The phage tail assembly protein from Herbaspirillum presents a chemically mixed site, in which methionine, leucine and tryptophan side chains lie among acidic residues and glycine-containing loops. A binder must cover the nonpolar surface without stripping water from polar groups that it cannot pair. All structures and binding effects described here are computational predictions, with no experimental measurement behind them.

Target sequence: MLSKPIMAHGQEVTEITLTSPTGPQIRAARALPYWMAGDNAMAINTEAASRLLVACAAIPQSSVDQLAAMDRNQLYWEVVGFFLGQETDDEVQLPFSLKEPTGKFTREVKALPYWVSPDGSMTINTDAASKYLLHCSGKDQEALDELSARELNSLYWAVAGFFLGGTSETKAN

Starting binder sequence: SDDPREDGRAYIRRMLAFEPEAERIFNRLEAEAIARGASGRDIRMIRLKHSIYREMFKILRYEARRQGIN

In silico complex, binder last:
Amino acid sequence: MLSKPIMAHGQEVTEITLTSPTGPQIRAARALPYWMAGDNAMAINTEAASRLLVACAAIPQSSVDQLAAMDRNQLYWEVVGFFLGQETDDEVQLPFSLKEPTGKFTREVKALPYWVSPDGSMTINTDAASKYLLHCSGKDQEALDELSARELNSLYWAVAGFFLGGTSETKAN
Amino acid sequence: SDDPREDGRAYIRRMLAFEPEAERIFNRLEAEAIARGASGRDIRMIRLKHSIYREMFKILRYEARRQGIN
């Protein structure tokens, strides 16, 4: 229940139901809806979270803009919950293995798979990371589009991880 | 430099060092909300944020193991 009503599609809305975003919708948001902040906190990436909220709620951006601040904050966290929500296992389990991206591919894609803000916070560049995922997995886009937001989140960070260690050690056990 | 690309290992260590405190904070927030009779919506939100942090720590632990970070 919203703390105040909004107008969507010409009607007054008091309750919003969210559906998990699809792969194409996540790519279109251009980033994950959260930052890994440098101060031991997670922060909402409000631009990406707003784009995803439009998709997840099936309402226009103008309707999202009408939300009370408290309602926006709660819905943003619910959007993040599709990527990092309920889990029962202690460990990340990727649905398939990934190969390290080549230097040639990295040069040709012209972007890293993540964004860094001036304060050092980091998030995934979902447009670029999706291209890295195709390259690193050898899967086609149709196969990747069947993955959940949670599975994509884990795979995107694994792709970014190839760049974050600052070491040449990529050995498996 | 504060560039995460070069300092990513230090970032992972700092975040994982926070995990025990995050557990205490979220457990306290939930207990306090229940004690004051907070709404089910408010309690579910605390639990959702807690689960998001737990999953973030799982991702960081996976990456730490892959890179040999203690």

The 70-residue minibinder meets the target through two helices. Helix 1 touches the region of target Met36 and Asn40, while helix 2 runs past target Trp77, Leu84 and Trp157. Each candidate is made from, and compared with, the working design, the best one so far.

## Candidate 1: position 18

The binder is first modified through p.Phe18Asn, and its predicted affinity holds steady. The small amide rests against target Asn40 as the ring did, suggesting that this helix 1 contact does not need an aromatic group. The starting sequence remains the working design.

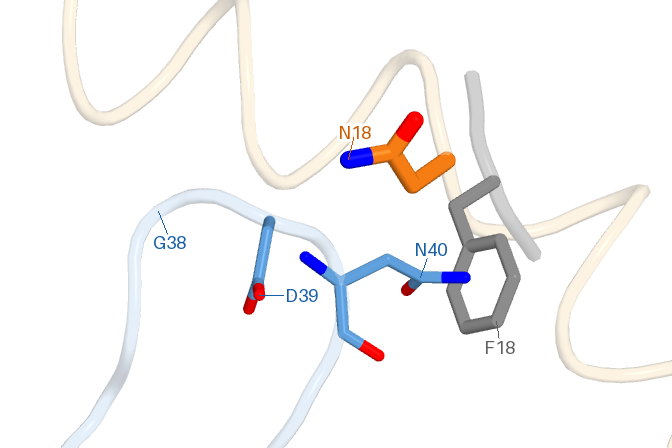
The p.Phe18Asn edit beside target Gly38, Asp39 and Asn40, with the old side chain gray, the new one orange and target residues blue. These views use one predicted model apiece and draw its polar contacts as dashes; the text follows the consensus of the predictions, so the two can differ.

## Candidate 2: positions 11 and 51

For p.Tyr11Phe/p.Ser51Arg, the prediction is that binding is up. In helix 1, Phe11 gives up tyrosine's hydrogen bond to the target Ala37 backbone but adds target Met122 to its contact with Met36. In helix 2, Ser51 only grazed the target, whereas Arg51 hydrogen-bonds to the target Gly85 backbone and lies against Glu87. A nonpolar ring among methionines and a cation by an acidic loop are both plausible contributors. Both edits are carried forward.

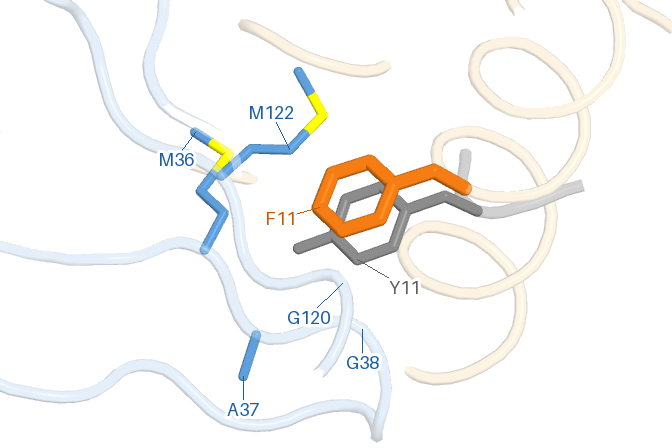
The p.Tyr11Phe edit with target Met36, Ala37, Gly38 and Met122.

## Candidate 3: position 63

By the model's reckoning, the p.Glu63Val variant is a far stronger binder than the working design. Glu63, in helix 2, lay against target Gly161; valine instead meets target Trp157. The likely benefit is that a carboxylate, costly to remove from water, gives way to a hydrocarbon suited to the indole ring. Binder Arg9 also gains a backbone hydrogen bond with target Leu164. Val63 is retained.

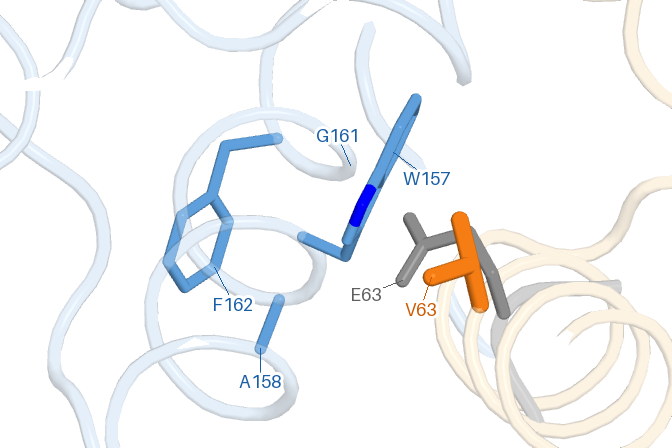
The p.Glu63Val edit with target Trp157, Ala158, Gly161 and Phe162.

## Candidate 4: positions 7, 12, 52 and 55

With p.Asp7Arg/p.Ile12Leu/p.Ile52Asn/p.Glu55Gly, predicted affinity falls. Binder positions 7 and 12 lose touch with target Thr167 and Leu164, respectively. Asn52 hydrogen-bonds to the target Trp77 backbone, but puts an amide where isoleucine met the nonpolar Met42, Val80 and Leu84 of the target. Gly55 forfeits glutamate's hydrogen bonds to target Thr88 and may loosen helix 2. Any of these could contribute, and none is kept.

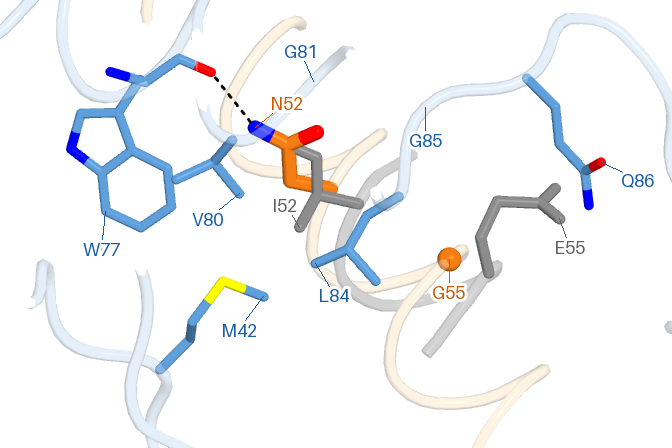
The p.Ile52Asn/p.Glu55Gly edits with target Met42, Trp77, Val80 and Leu84.

## Candidate 5: positions 9, 18, 56 and 67

The computed verdict on p.Arg9Met/p.Phe18Val/p.Met56Tyr/p.Gln67Met is that binding is sharply down. Flexible Met56 reached target Tyr34, Met36, Met42, Leu84 and Trp157; tyrosine misses the last two, perhaps because its rigid ring fits less well. Met9 loses the hydrogen bonds to target Leu164 and Gly165, Val18 leaves target Asn40, and Met67 trades glutamine's contacts for target Leu164. The set is discarded, with no single cause isolated.

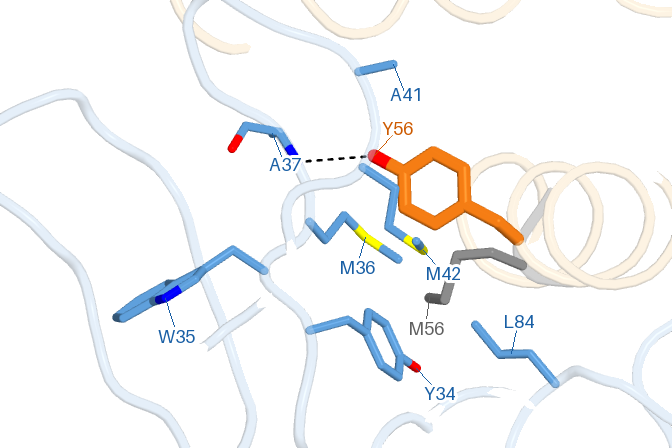
The p.Met56Tyr edit with target Tyr34, Met36, Met42 and Leu84.

## Candidate 6: position 11

The p.Phe11Leu variant is modelled to bind about as well as the working design. Leucine touches the same target methionines, Met36 and Met122, so nonpolar bulk seems to matter more here than aromaticity. Phe11 stays.

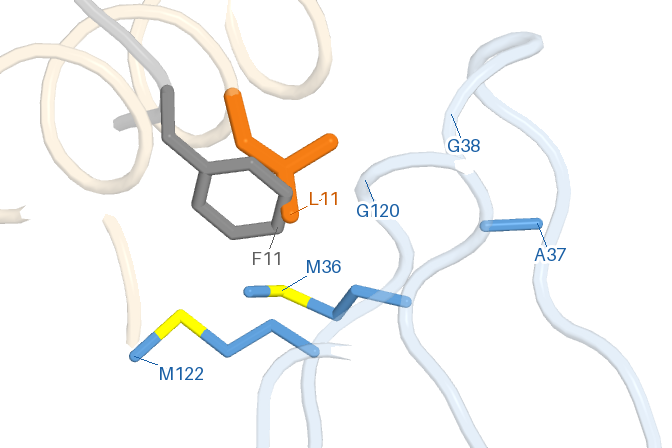
The p.Phe11Leu edit beside target Met36 and Met122.

## Candidate 7: positions 52, 56, 67 and 69

The binder is next altered through p.Ile52Leu/p.Met56Leu/p.Gln67Arg/p.Ile69Arg, and its expected affinity falls steeply. Leu52 keeps isoleucine's partners and adds target Tyr34, while Leu56 loses target Tyr34 and Leu84. Arg67 retains only target Gly165, and Arg69, in the binder's terminal loop, makes no lasting contact. The binder also shifts on the target. Altered shape in the central positions or new charge near the terminus could be responsible, and the edits are dropped.

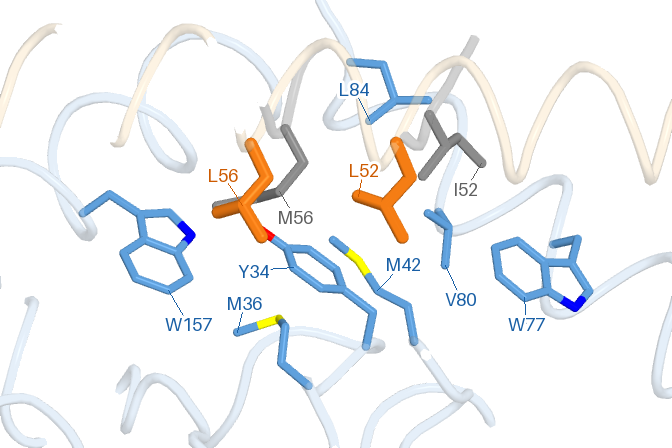
The p.Ile52Leu/p.Met56Leu edits among target Tyr34, Met42, Trp77, Leu84 and Trp157.

## Candidate 8: positions 18, 45, 59 and 62

For p.Phe18Leu/p.Met45Ile/p.Ile59Leu/p.Tyr62Val, predicted binding is flat. Leu18 moves from target Asn40 to Ala41, and Ile45 keeps target Gln74 but loses Trp77. Leu59 reaches beyond target Trp157 to Val92, Asn153 and Ser154, while Val62 exchanges target Leu94 for Glu91. These hydrophobic replacements may each be tolerated, or their effects may cancel. The working design is unchanged.

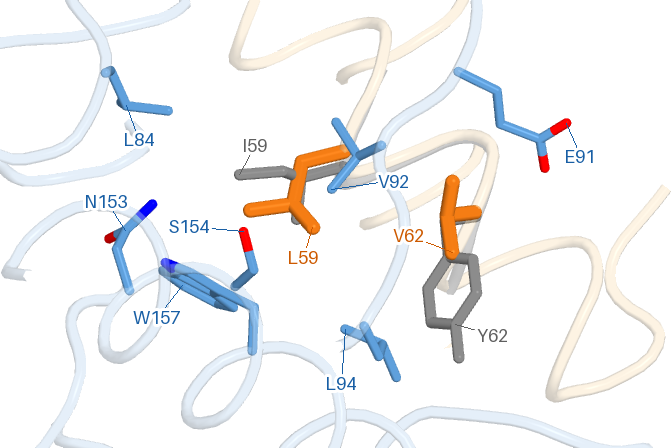
The p.Ile59Leu/p.Tyr62Val edits with target Glu91, Val92, Leu94 and Trp157.

## Candidate 9: position 48

By the model's reckoning, p.Leu48Pro gives about as good a binder as the working design. Leucine's contacts with target Trp77 and Glu78 disappear, and proline ordinarily strains a helix. New contacts from the start of binder helix 1 to target Leu112 and Tyr114 might compensate, but the tolerance is not clearly explained. Proline is not adopted.

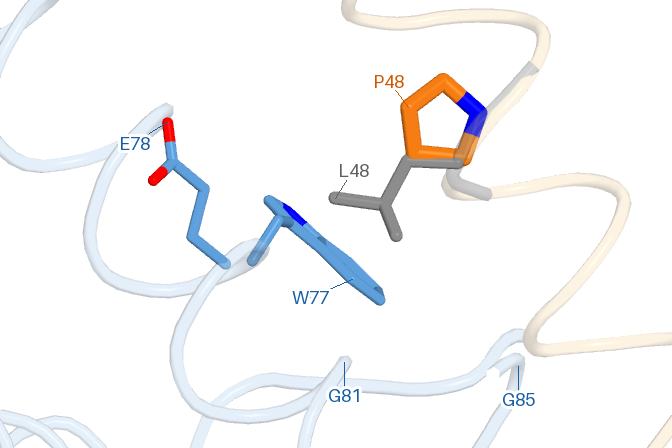
The p.Leu48Pro edit with target Trp77, Glu78, Gly81 and Gly85.

## Candidate 10: positions 11 and 48

When the binder carries p.Phe11Leu/p.Leu48Asn, its computed affinity falls. Leu11 still meets target Met36 and Met122, while Asn48 loses target Trp77 and Glu78. Since p.Phe11Leu alone was neutral, Asn48 or the combination is implicated. Proline lost the same contacts without penalty, however, so their loss does not explain the result. Neither edit is kept.

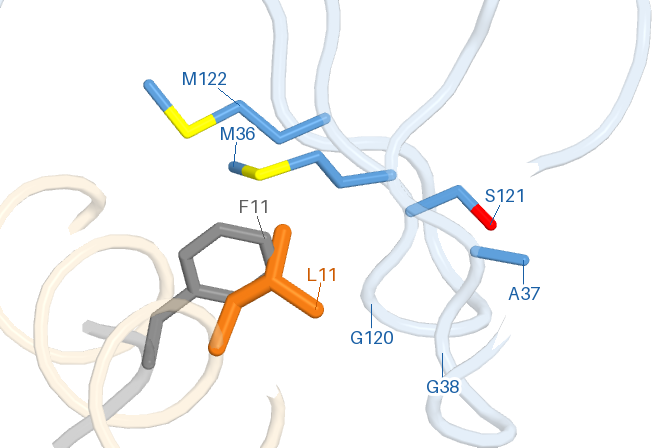
The p.Phe11Leu edit with target Met36, Gly120, Ser121 and Met122.

## Candidate 11: positions 8 and 49

The prediction for p.Gly8Thr/p.Lys49Tyr is that binding is far down. Gly8 scarcely reached target Leu164, whereas threonine contacts both it and target Met122. Tyr49 lies on target Trp77, as lysine did. Meanwhile, binder Arg9 loses its backbone pairing with target Leu164, and binder Met45 leaves Trp77. Added bulk at either position may displace neighbouring contacts, and the pair is set aside.

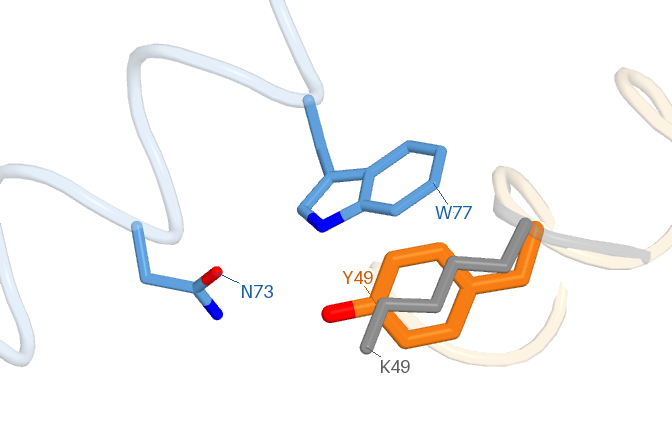
The p.Lys49Tyr edit beside target Asn73 and Trp77.

## Candidate 12: positions 49 and 65

The p.Lys49Glu/p.Arg65Pro variant is modelled as a much weaker binder than the working design. Glu49 still touches target Trp77, although an anion generally suits an aromatic face less well than lysine does. Pro65 contacts target Gly165 in place of arginine's salt bridge with target Glu91, and may distort the end of helix 2. The two effects cannot be separated, and neither edit is retained.

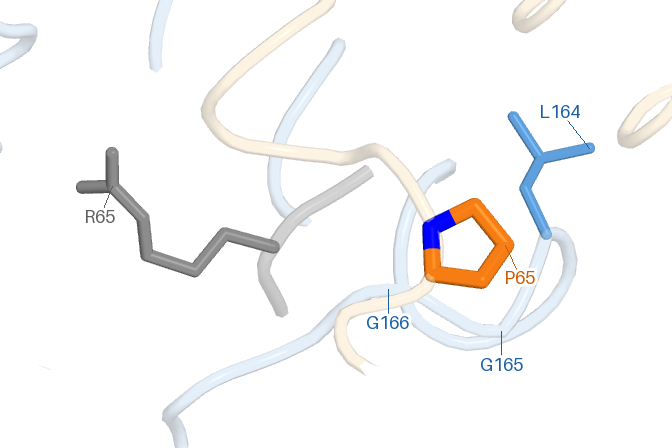
The p.Arg65Pro edit near target Leu164, Gly165 and Gly166, with the old binder laid onto the new pose.

## Candidate 13: positions 5, 48, 55 and 56

Modified through p.Arg5Val/p.Leu48Gln/p.Glu55Lys/p.Met56Ser, the binder shows a large fall in predicted affinity. Val5 gains contact with target Leu164, while Gln48 only brushes the surface. Lys55 loses the hydrogen bonds to target Thr88 and brings a positive charge near target Arg150. Ser56 hardly reaches the hydrophobic cluster that methionine occupied. Repulsion and lost packing are plausible causes, and the working design stands.

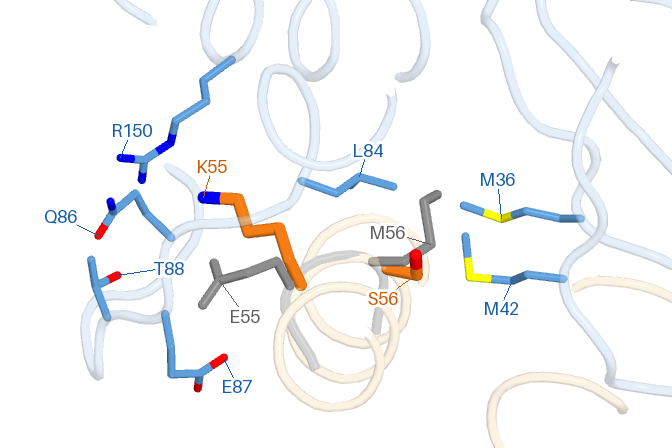
The p.Glu55Lys/p.Met56Ser edits with target Met36, Met42, Leu84, Thr88 and Arg150.

## Candidate 14: position 68

For p.Gly68Met, computed binding is flat. Neither residue makes a persistent target contact from this binder loop, so the added side chain presumably has little to engage. Gly68 remains.

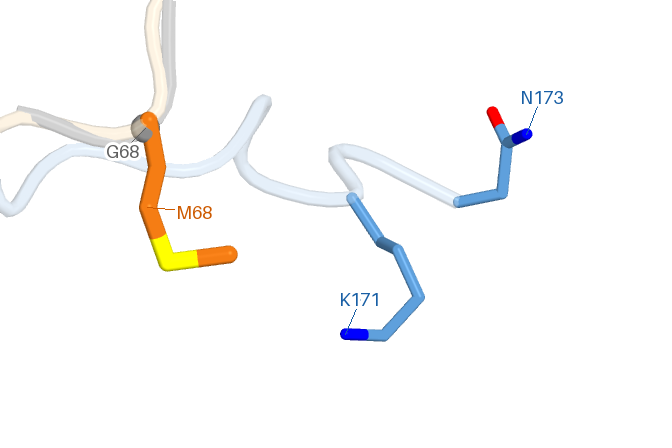
The p.Gly68Met edit with target Lys171 and Asn173.

## Candidate 15: positions 15 and 59

The p.Met15Tyr/p.Ile59Val variant is expected to bind about as well as the working design. Tyr15 preserves methionine's contacts with target Met36 and Asn40 and adds hydrogen bonds to the target backbone at Ala37 and Ala41. Val59, like isoleucine, touches target Trp157. The new bonds may merely replace bonds to water, or offset the smaller valine. The edits are not carried forward.

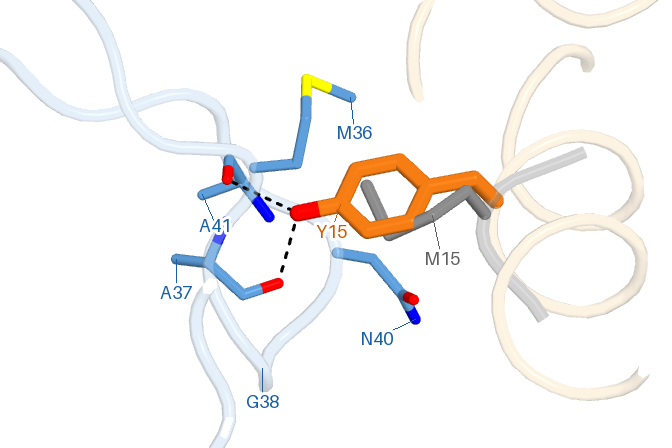
The p.Met15Tyr edit with target Met36, Ala37, Asn40 and Ala41.

## Candidate 16: positions 7, 48, 51 and 67

With p.Asp7Leu/p.Leu48Arg/p.Arg51Thr/p.Gln67Tyr, predicted affinity rises. Asp7 touched target Thr167, whereas Leu7 finds the nonpolar Val116 and Pro118 of the target. Tyr67 keeps glutamine's contacts with target Gly161 and Phe162, hydrogen-bonds to the target Ala158 backbone, and pairs its own backbone with target Gly166. Arg48 only skims the surface, and Thr51 stays against target Gly85 and Glu87. The contacts point to positions 7 and 67, though no variant isolates either. All four edits are retained.

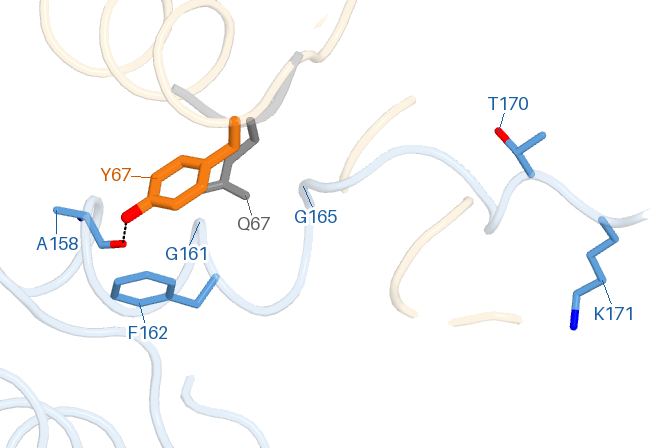
The p.Gln67Tyr edit with target Ala158, Gly161, Phe162 and Gly165.

## The resulting design and the target's preferences

Candidate 16 is the best design overall, with far stronger predicted binding than the start and a confidently modelled interface. It differs from the start by p.Asp7Leu/p.Tyr11Phe/p.Leu48Arg/p.Ser51Thr/p.Glu63Val/p.Gln67Tyr.

Final binder sequence: SDDPRELGRAFIRRMLAFEPEAERIFNRLEAEAIARGASGRDIRMIRRKHTIYREMFKILRYVARRYGIN

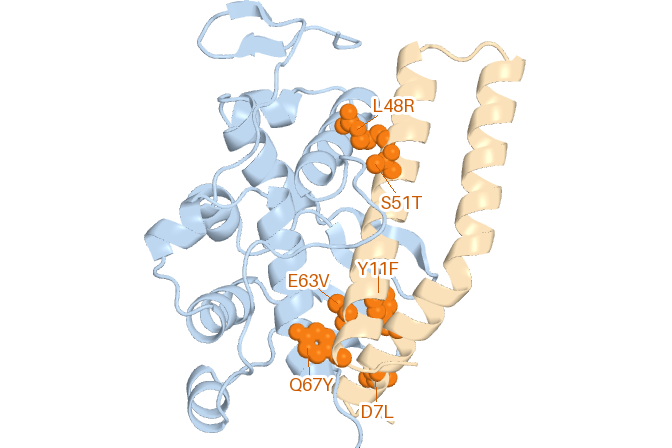
The whole final complex, with the target pale blue, the binder pale orange and side chains that differ from the start as orange spheres.

The predictions favor a nonpolar face along binder helix 2. The clearest evidence is at position 63, where valine against target Trp157 is much preferred to glutamate. Binder Ile52 and Met56 occupy the centre, around target Met42 and Leu84. Every candidate that replaced either fared worse, even with leucine, although other edits were always present. Helix 1 supplies a hydrophobic residue at position 11, phenylalanine or leucine, for target Met36 and Met122.

Around this core, the predictions favor keeping binder Glu55 near target Thr88 and Arg150, and binder Lys49 on target Trp77. Leu7 and Tyr67 extend the binder's interface, again on the evidence of combined edits. Binder positions 15, 18, 45, 59, 62 and 68 accept some substitution, while position 48 follows no simple rule. The changes to avoid, judging from the sets predicted to weaken binding, are polar or reshaped side chains at binder positions 52 and 56, glycine or positive charge at 55, added bulk at 8 and proline at 65.